# Interface changes in an antibody Fv designed against ketohydroxyglutarate aldolase

The target was ketohydroxyglutarate aldolase from Cyanophyceae.

Target sequence, possibly a single domain of the protein: MAKVNLTVSVADSHLDRILDVAEGLRAAGLQVQQIMDAIGVIIGTCEAEQVGALSQVAGVAHIEKAQGFQLQPPDSPIQ

Starting Fv sequence: VH: EVQLVESGGGLVQPGGSLRLSCAASEFTYGIYANSWVRQAPGKGLEWVSVIITERKIYYADSVKGRFTISRDSSKNTLYLQMNSLRAEDTAVYYCARLDLLELQEYWGQGTLVTVSS VL: DIQMTQPPSPLFASVGDRVTITCRASQSVSSEYAWYQQKPGKAPKLLIYKDGTLQSGVPSRFSGSGSETEFTLTISSLQPDDFATYYCQQLYRLPMTFGQGTKVEIK

Here is the predicted structure of the unmutated complex.
């Protein structure tokens, strides 16, 4: 199964209980790596198939997959 | 090694505008906290703004409503749009990037903004 | 805003000294803090991130300790490269404020 890195935004209603949200996410399959209290964000990793279940955890506002920039090759193997 | 390079600083009159850019020399997939931190001449560091996602953008009260942090769709370039500039905004502006998975932090060399009549 | 207070500059020291810089927060910040080193004309460099975690490439003579309202950066044996200004920062609440800085100068 593929692993995905996620940014989980905690709802304003649950910011004071971010540790409870993190525990709910762990129970739903998230390997929690960072909790950023000041900005209400939990960083973690899960199996790609588990992302839907994470969105249902109480206190989750939304979930974003990790993004990055790299030069894309053209339709050739080397650019 | 990732290098960050700021540009766009200069001399501007009060009430004017400037747009700062911060370009990264290379980029990998990750989750980043992208920040602007400023330092007035001879003074300490002051946090200005952070963007983590398009929905997690925050500002210091002193710049809220006047400054806008953004990044391009590739996240290779960070911007700071500075409007309604004041003398107290005079500083060297640094961009910083924290990789939240690897916990490595990168800083640019800074760009000087001078607000003077 | 959470205020972070450091010892006033300068802090005079000699090569080989044990140097401590204590940062005090106006309210608890748990273990959510950072320490930075800055040399003239250069950007800050992250030394310590949360819970005293030493950053990659930072010499082991640097360490961080403390929690809640008091945090200490320790340089066990000061080297010539360590004459610089040091800033603490709290990461617990917005705005993520810095201390005013402590410049370590040669005695």
């Amino acid at each position: 199964m593929a692993k995905v890195n996620l940014t989980v935004s905690v709802a304003d209603s649950h910011l004071d209980r971010i540790l409870d949200v993190a525990e709910g996410l762990r129970a739903a399959g998230l390997q929690v790596q960072q909790i950023m209290d000041a900005i209400g964000v939990i960083i973690g990793t899960c199996e790609a198939e588990q992302v839907g279940a994470l969105s249902q955890v109480a206190g989750v506002a939304h979930i974003e997959k990790a993004q990055g920039f790299q030069l894309q090759p053209p339709d050739s193997p080397i650019q | 090694e990732v290098q960050l390079v700021e540009s766009g600083g200069g001399l501007v009159q009060p009430g004017g505008s400037l747009r700062l850019s911060c370009a990264a020399s290379e980029f990998t997939y990750g989750i980043y906290a992208n920040s602007w931190v400023r330092q007035a001449p001879g003074k300490g560091l002051e946090w200005v703004s952070v963007i983590i996602t398009e929905r997690k953008i925050y500002y210091a009260d002193s710049v809220k409503g006047r400054f806008t942090i953004s990044r391009d769709s590739s996240k290779n370039t960070l911007y700071l749009q500075m409007n309604s500039l004041r003398a107290e905004d005079t500083a060297v502006y640094y961009c910083a990037r924290l990789d939240l998975l690897e916990l490595q932090e990168y800083w640019g060399q800074g760009t000087l903004v001078t607000v003077s009549s | 805003d959470i205020q972070m207070t450091q010892p006033p500059s300068p802090l005079f020291a000699s090569v080989g000294d044990r140097v401590t810089i204590t940062c005090r927060a106006s309210q608890s910040v748990s273990s959510e803090y950072a320490w930075y080193q800055q040399k003239p004309g250069k950007a800050p460099k992250l030394l310590i991130y949360k819970d005293g975690t030493l950053q990659s490439g930072v010499p082991s003579r640097f360490s961080g300790s403390g929690s809640e309202t008091e945090f200490t950066l320790t340089i066990s044996s000061l080297q010539p490269d360590d004459f610089a200004t040091y800033y603490c920062q709290q990461l617990y609440r917005l705005p993520m404020t810095f201390g005013q800085g402590t410049k370590v100068e040669i005695k």

All structures and effects on binding described here were computed, and none was measured.

## CDR-H3, CDR-H1 and CDR-L3

Trial 1 made the CDR-H3 change H:Q104F, which underperformed the starting design in silico. (H: and L: mark the binder's heavy and light chains, target residues have no prefix, and each chain is numbered sequentially.) H:Gln104 had no consistent contact with the target, and the phenylalanine variant could not be placed on the target reliably, so contacts did not explain the loss. The starting design remained the template, meaning the best design so far and the basis for the next trial.

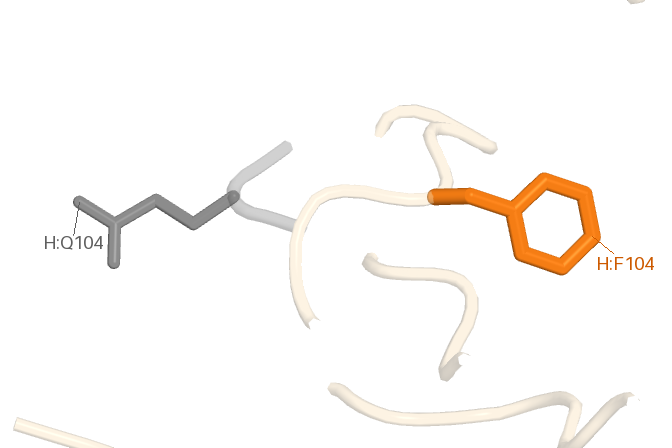
H:Q104F overlaid on the template's pose, with the old side chain in gray and the new one in orange; target residues, blue in close-ups, were too distant to be drawn here. The close-ups each come from a single predicted structure, whose polar contacts are dashed; only those that persist from model to model count as bonds in the text.

In trial 2, H:T28Y in CDR-H1 left predicted binding about the same. The threonine had only grazed Gly68 and Phe69, whereas the larger tyrosine reached Leu71 and lay against it. An aromatic ring is a reasonable partner for leucine, but the added contact brought no clear benefit, and the change was not kept.

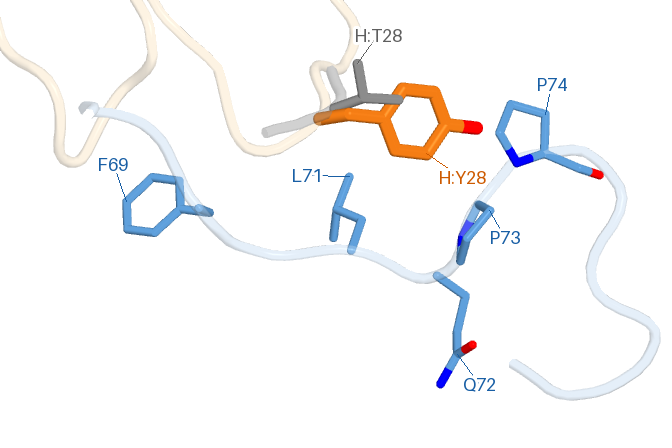
H:T28Y with target residues Phe69, Leu71, Gln72, Pro73 and Pro74.

Trial 3 combined H:Y29E in CDR-H1 with L:Y92K in CDR-L3, and the pair was favored by the calculation. H:Tyr29 had rested on Gly68, while the glutamate only brushed Gln67 and Gly68. In the light chain, a tyrosine that scarcely met Asp37 and Ala38 gave way to a lysine that formed a salt bridge with Asp37 and a backbone-to-backbone hydrogen bond with Ala38. Elsewhere, H:Lys56 lost its hydrogen bond to the Gly40 backbone.

A positive charge plausibly suited this site, because Asp37 lay close to another acidic residue, L:Glu32. The gain could not be assigned to either change alone, however. Both were carried into the new template.

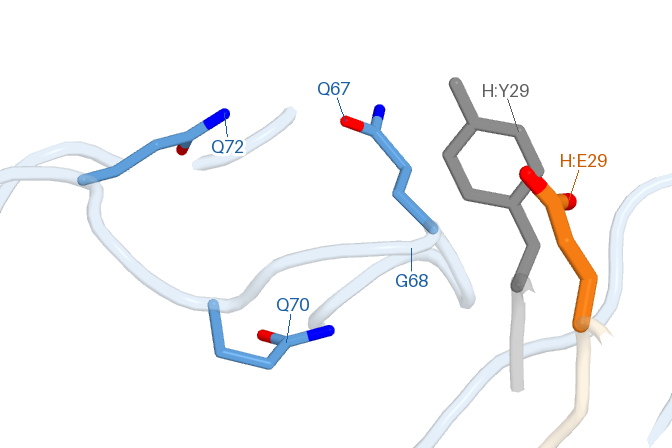
H:Y29E with target residues Gln67, Gly68, Gln70 and Gln72.

The CDR-H1 change H:F27I, in trial 4, was about neutral in silico. The phenylalanine had lain against Gly68, and the shorter isoleucine made no persistent contact with the target. That contact therefore appeared to contribute little. The template kept H:Phe27.

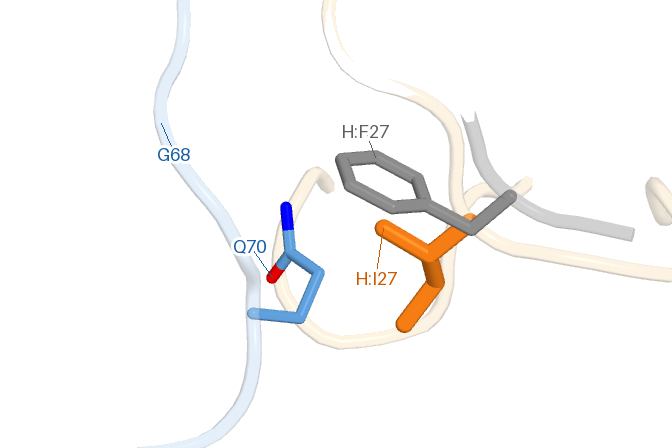
H:F27I with target residues Gly68 and Gln70.

## The heavy-chain loops and the target's Asp37–Val41 segment

Trial 5 introduced H:Y58R in CDR-H2, which was predicted to improve binding. In the template, the tyrosine had leaned on Ile39, whereas the arginine donated a hydrogen bond to that residue's backbone. Nearby contacts shifted too: H:Val50 and H:Lys56 came to rest against Ile39, H:Lys56 regained its bond to the Gly40 backbone, and L:Leu94 lost contact with Ile39.

The long, flexible side chain of arginine is well suited to reaching a backbone carbonyl. Since the tyrosine had also bonded to this backbone in the starting design, the benefit may have come from the closer overall fit of CDR-H2 more than from that bond alone. H:Arg58 entered the template.

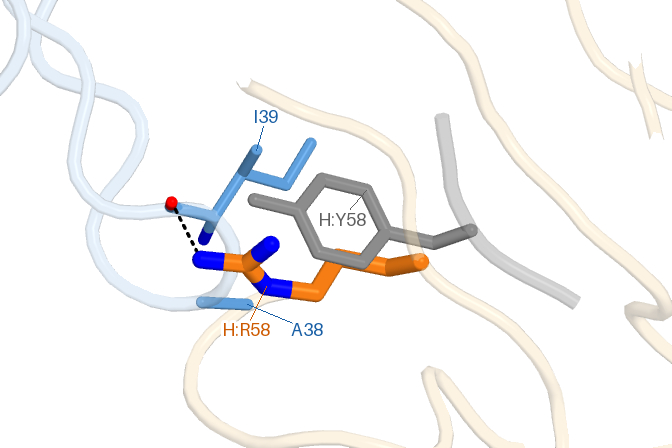
H:Y58R with target residues Ala38 and Ile39.

Trial 6 paired H:L101K in CDR-H3 with L:K92V in CDR-L3 and was strongly disfavored by the calculation. H:Leu101 had packed against Asn5, and the lysine hydrogen-bonded to it instead. L:Val92 made a backbone hydrogen bond with Ala38 but kept neither the packing nor the salt bridge with Asp37. H:Phe27 also lost contact with Phe69.

Bringing a charged group into a site that had held leucine may have cost more in lost hydration than the hydrogen bond repaid. Leaving Asp37 without its partner may also have mattered, and the trial could not separate these effects. Both changes were discarded.

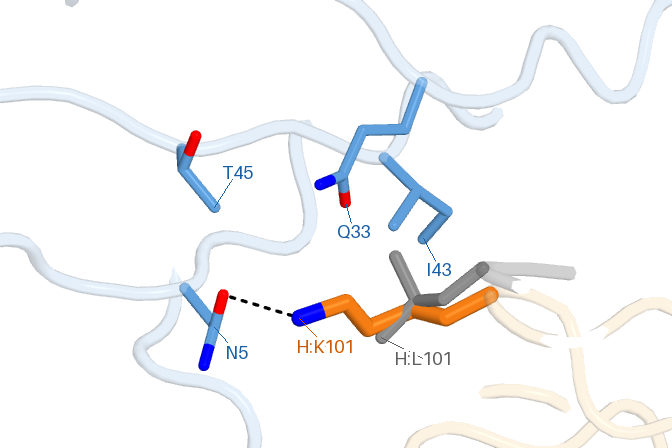
H:L101K with target residues Asn5, Gln33, Ile43 and Thr45.

With H:F27Y in trial 7, the design performed about as well as the template in silico. In this template the CDR-H1 phenylalanine contacted both Gly68 and Phe69, and the tyrosine retained only Phe69. Together with the isoleucine result, this suggested a tolerant position. The change was not adopted.

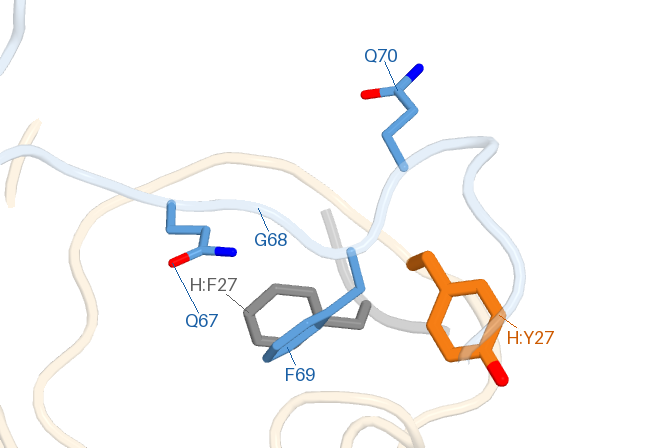
H:F27Y with target residues Gln67, Gly68, Phe69 and Gln70.

Trial 8 tested H:K56W in CDR-H2, a change predicted to impair binding severely. The lysine had lain along Ser9, Ile39 and Val41 while hydrogen-bonding to the backbones of Val10, Ile39 and Gly40. Tryptophan still touched Ser9 and Val41 but made none of those bonds. The binder also shifted on the target, and H:Val50 lost its contact with Ile39.

A cluster of backbone carbonyls generally suits a positively charged donor on a flexible chain. The bulky, rigid indole probably could neither satisfy these groups nor fit without moving the binder. H:Lys56 stayed in the template.

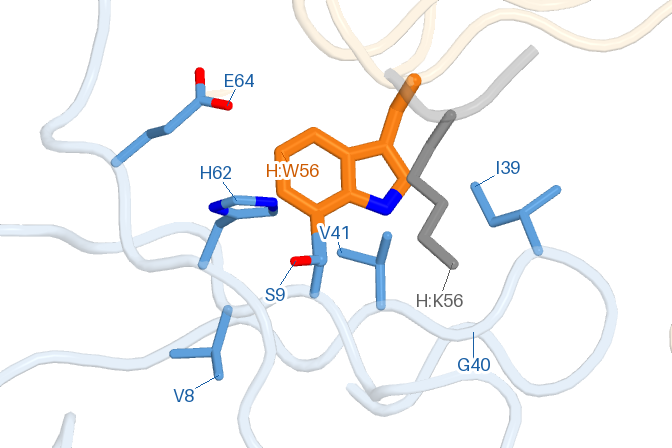
H:K56W with nearby target residues, including Ser9, Ile39, Gly40 and Val41.

The calculation was essentially indifferent to H:G30N, the CDR-H1 change of trial 9. The glycine had made glancing contact with Ala66 and Gln67, and the asparagine found no stable partner on the target. Elsewhere, H:Leu101 gained a contact with Gln33 while H:Phe27 lost its contact with Phe69. The template was left as it was.

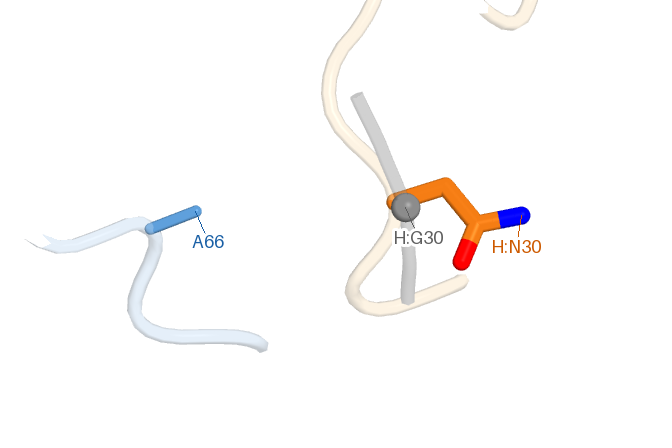
H:G30N with target residue Ala66.

## CDR-L3 and CDR-H3 along Gln34–Ala38

In trial 10, L:K92L in CDR-L3 had no appreciable effect on predicted binding. Leucine could not form the salt bridge, but it still packed against Asp37, and its backbone hydrogen-bonded to that of Ala38. Because this change was made alone, it indicated that the salt bridge was dispensable in the model. Packing and backbone contact may have been enough to stand in for it. The template retained L:Lys92.

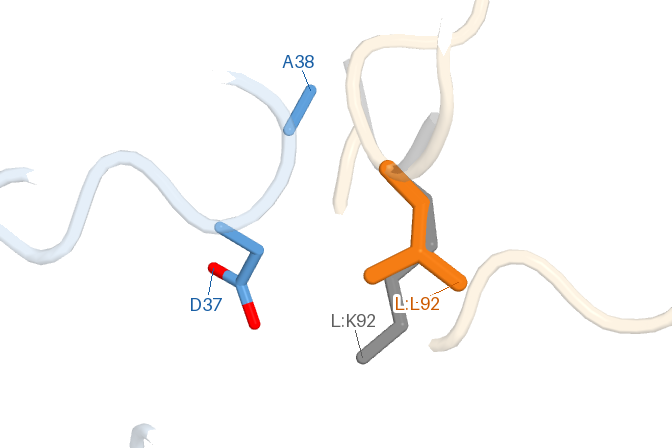
L:K92L with target residues Asp37 and Ala38.

Trial 11 made the neighboring change L:R93K, which was neither favored nor disfavored. Arginine and lysine both only skimmed Ala38. The result was consistent with a charge-preserving exchange at the rim of the interface, and the change was not carried forward.

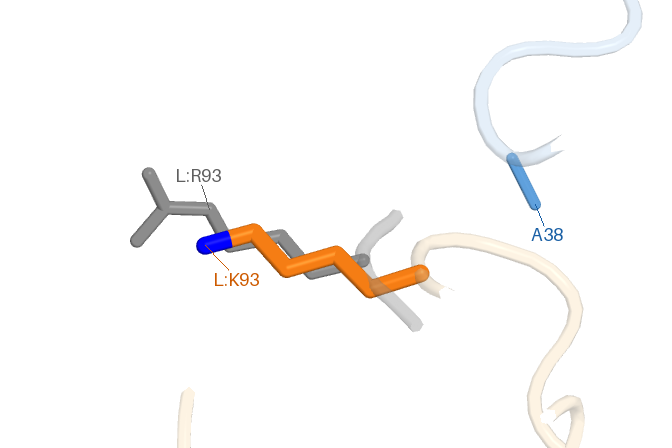
L:R93K with target residue Ala38.

H:L103P in CDR-H3, tested in trial 12, roughly matched the template in silico. H:Leu103 had packed against Gln34 in the starting design, but in this template the contact was marginal, and it remained so with proline. Although proline restricts the backbone, the loop seemed to accommodate it. The leucine was kept.

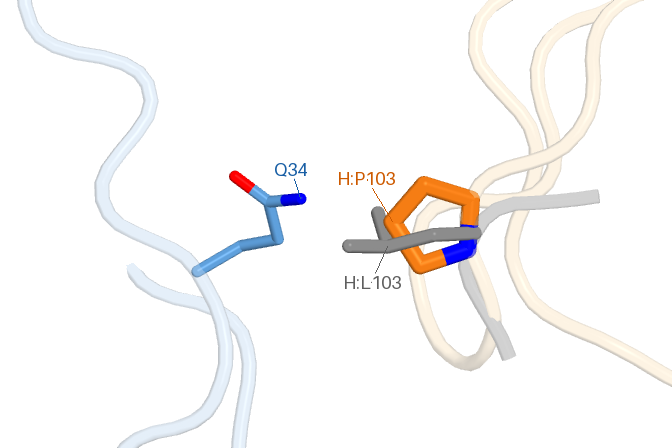
H:L103P with target residue Gln34.

## CDR-H2 and CDR-L3

Trial 13 joined H:T53E in CDR-H2 to L:K92N in CDR-L3, and the variant underperformed in silico. H:Thr53 had sat closely against Thr7 and Glu64, whereas the glutamate hardly touched either. L:Asn92 made the backbone bond with Ala38 but lost both the packing and the salt bridge with Asp37. The backbone of H:Glu54 gained a hydrogen bond to Glu64, while H:Lys56 lost its bonds to the Ile39 and Gly40 backbones.

Repulsion between the new carboxylate and Glu64 could have disturbed CDR-H2, although the light-chain change may have contributed as well. Neither was retained.

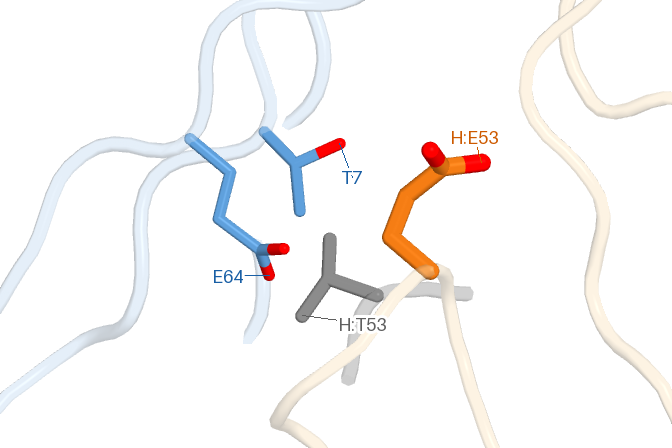
H:T53E with target residues Thr7 and Glu64.

Trial 14 restored two starting residues through H:R58Y and L:K92Y, and together they were predicted to impair binding. H:Tyr58 rested on Ile39 without the arginine's hydrogen bond to the backbone. L:Tyr92 lay against Asp37 and made the backbone bond with Ala38, but offered no salt bridge. The binder's pose moved, and H:Val50 and H:Lys56 lost their packing against Ile39 as L:Leu94 regained its own.

This largely reversed the rearrangement of trial 5. Given that leucine had been tolerated in place of L:Lys92, the loss of H:Arg58 seemed a likely contributor, although this trial did not isolate it. The template was unchanged.

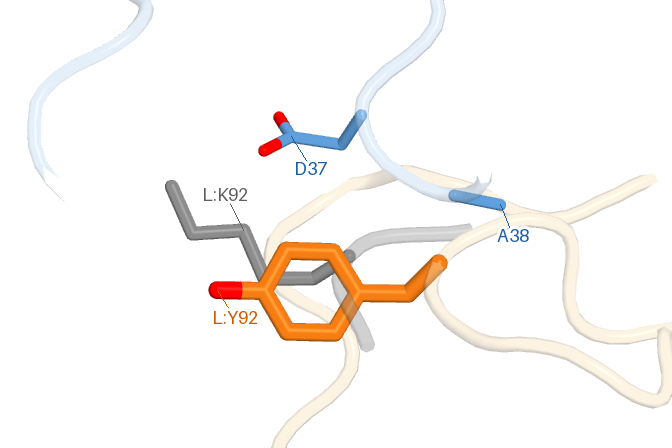
L:K92Y with target residues Asp37 and Ala38.

In trial 15, H:K56R in CDR-H2 outperformed the template in silico. Arginine preserved the packing against Ser9, Ile39 and Val41 and the hydrogen bonds to the Val10 and Gly40 backbones, but lacked the bond to Ile39. The contacts alone thus did not explain the gain. Unlike tryptophan, arginine kept the flexibility and positive charge of lysine, and its broad guanidinium group may have met the carbonyls with better geometry. The change was adopted.

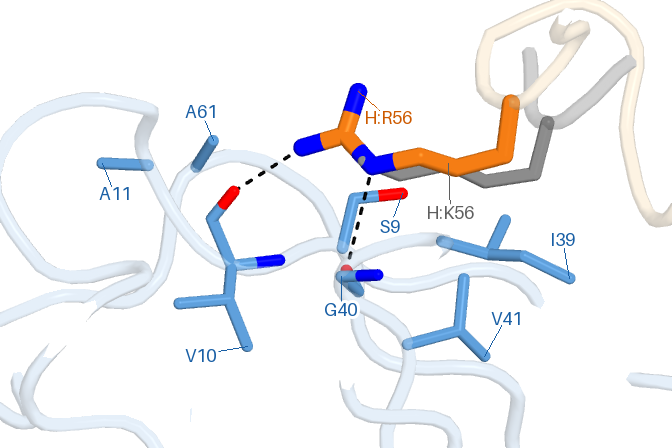
H:K56R with nearby target residues, including Ser9, Val10, Ile39, Gly40 and Val41.

## The interface as a whole

The best design carried H:Y29E, H:K56R, H:Y58R and L:Y92K. It outperformed the starting design in silico by a wide margin, and its interface was predicted with confidence.

Final Fv sequence: VH: EVQLVESGGGLVQPGGSLRLSCAASEFTEGIYANSWVRQAPGKGLEWVSVIITERRIRYADSVKGRFTISRDSSKNTLYLQMNSLRAEDTAVYYCARLDLLELQEYWGQGTLVTVSS VL: DIQMTQPPSPLFASVGDRVTITCRASQSVSSEYAWYQQKPGKAPKLLIYKDGTLQSGVPSRFSGSGSETEFTLTISSLQPDDFATYYCQQLKRLPMTFGQGTKVEIK

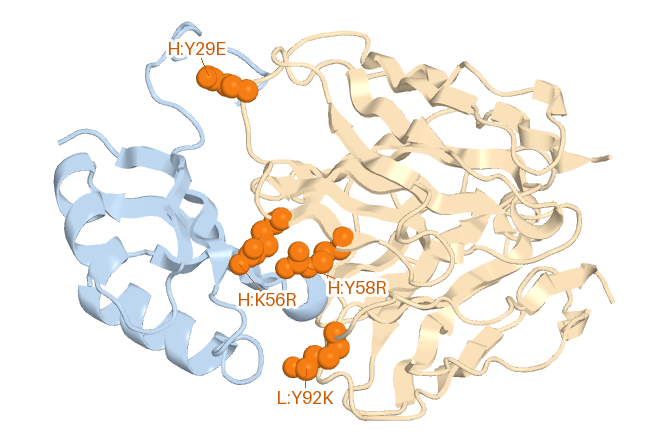
The whole final complex, with the target in pale blue, the binder in pale orange and the side chains that differed from the start as orange spheres.

The predictions most clearly favored long, positively charged hydrogen-bond donors in CDR-H2, directed at the target backbone of Val10, Ile39 and Gly40. H:Arg56 and H:Arg58 each improved predicted binding as a single change. Beside them, H:Val50 and H:Ile52 supplied nonpolar packing against Ile39, H:Thr53 hydrogen-bonded to Glu64, and H:Arg55 did so to His62. At light-chain position 92, the predictions accepted either lysine or leucine, both of which packed against Asp37.

Other contacts appeared in the final model but were never tested singly. H:Ile31, H:Leu100 and H:Leu101 laid aliphatic side chains over the surface around Asn5, Met36 and Ile43. L:Leu94 and L:Met96 met Ala38, and L:Lys50 bonded to the Ile35 backbone. By contrast, the changes tried at heavy-chain positions 27, 28, 30 and 103 and light-chain position 93 made little computed difference.

The calculation disfavored tryptophan at heavy-chain position 56 strongly, and phenylalanine at heavy-chain position 104 less so. With less certainty, because these changes came in pairs, it also argued against lysine in place of H:Leu101, an acidic replacement for H:Thr53 beside Glu64, and shorter replacements for L:Lys92 that lost contact with Asp37.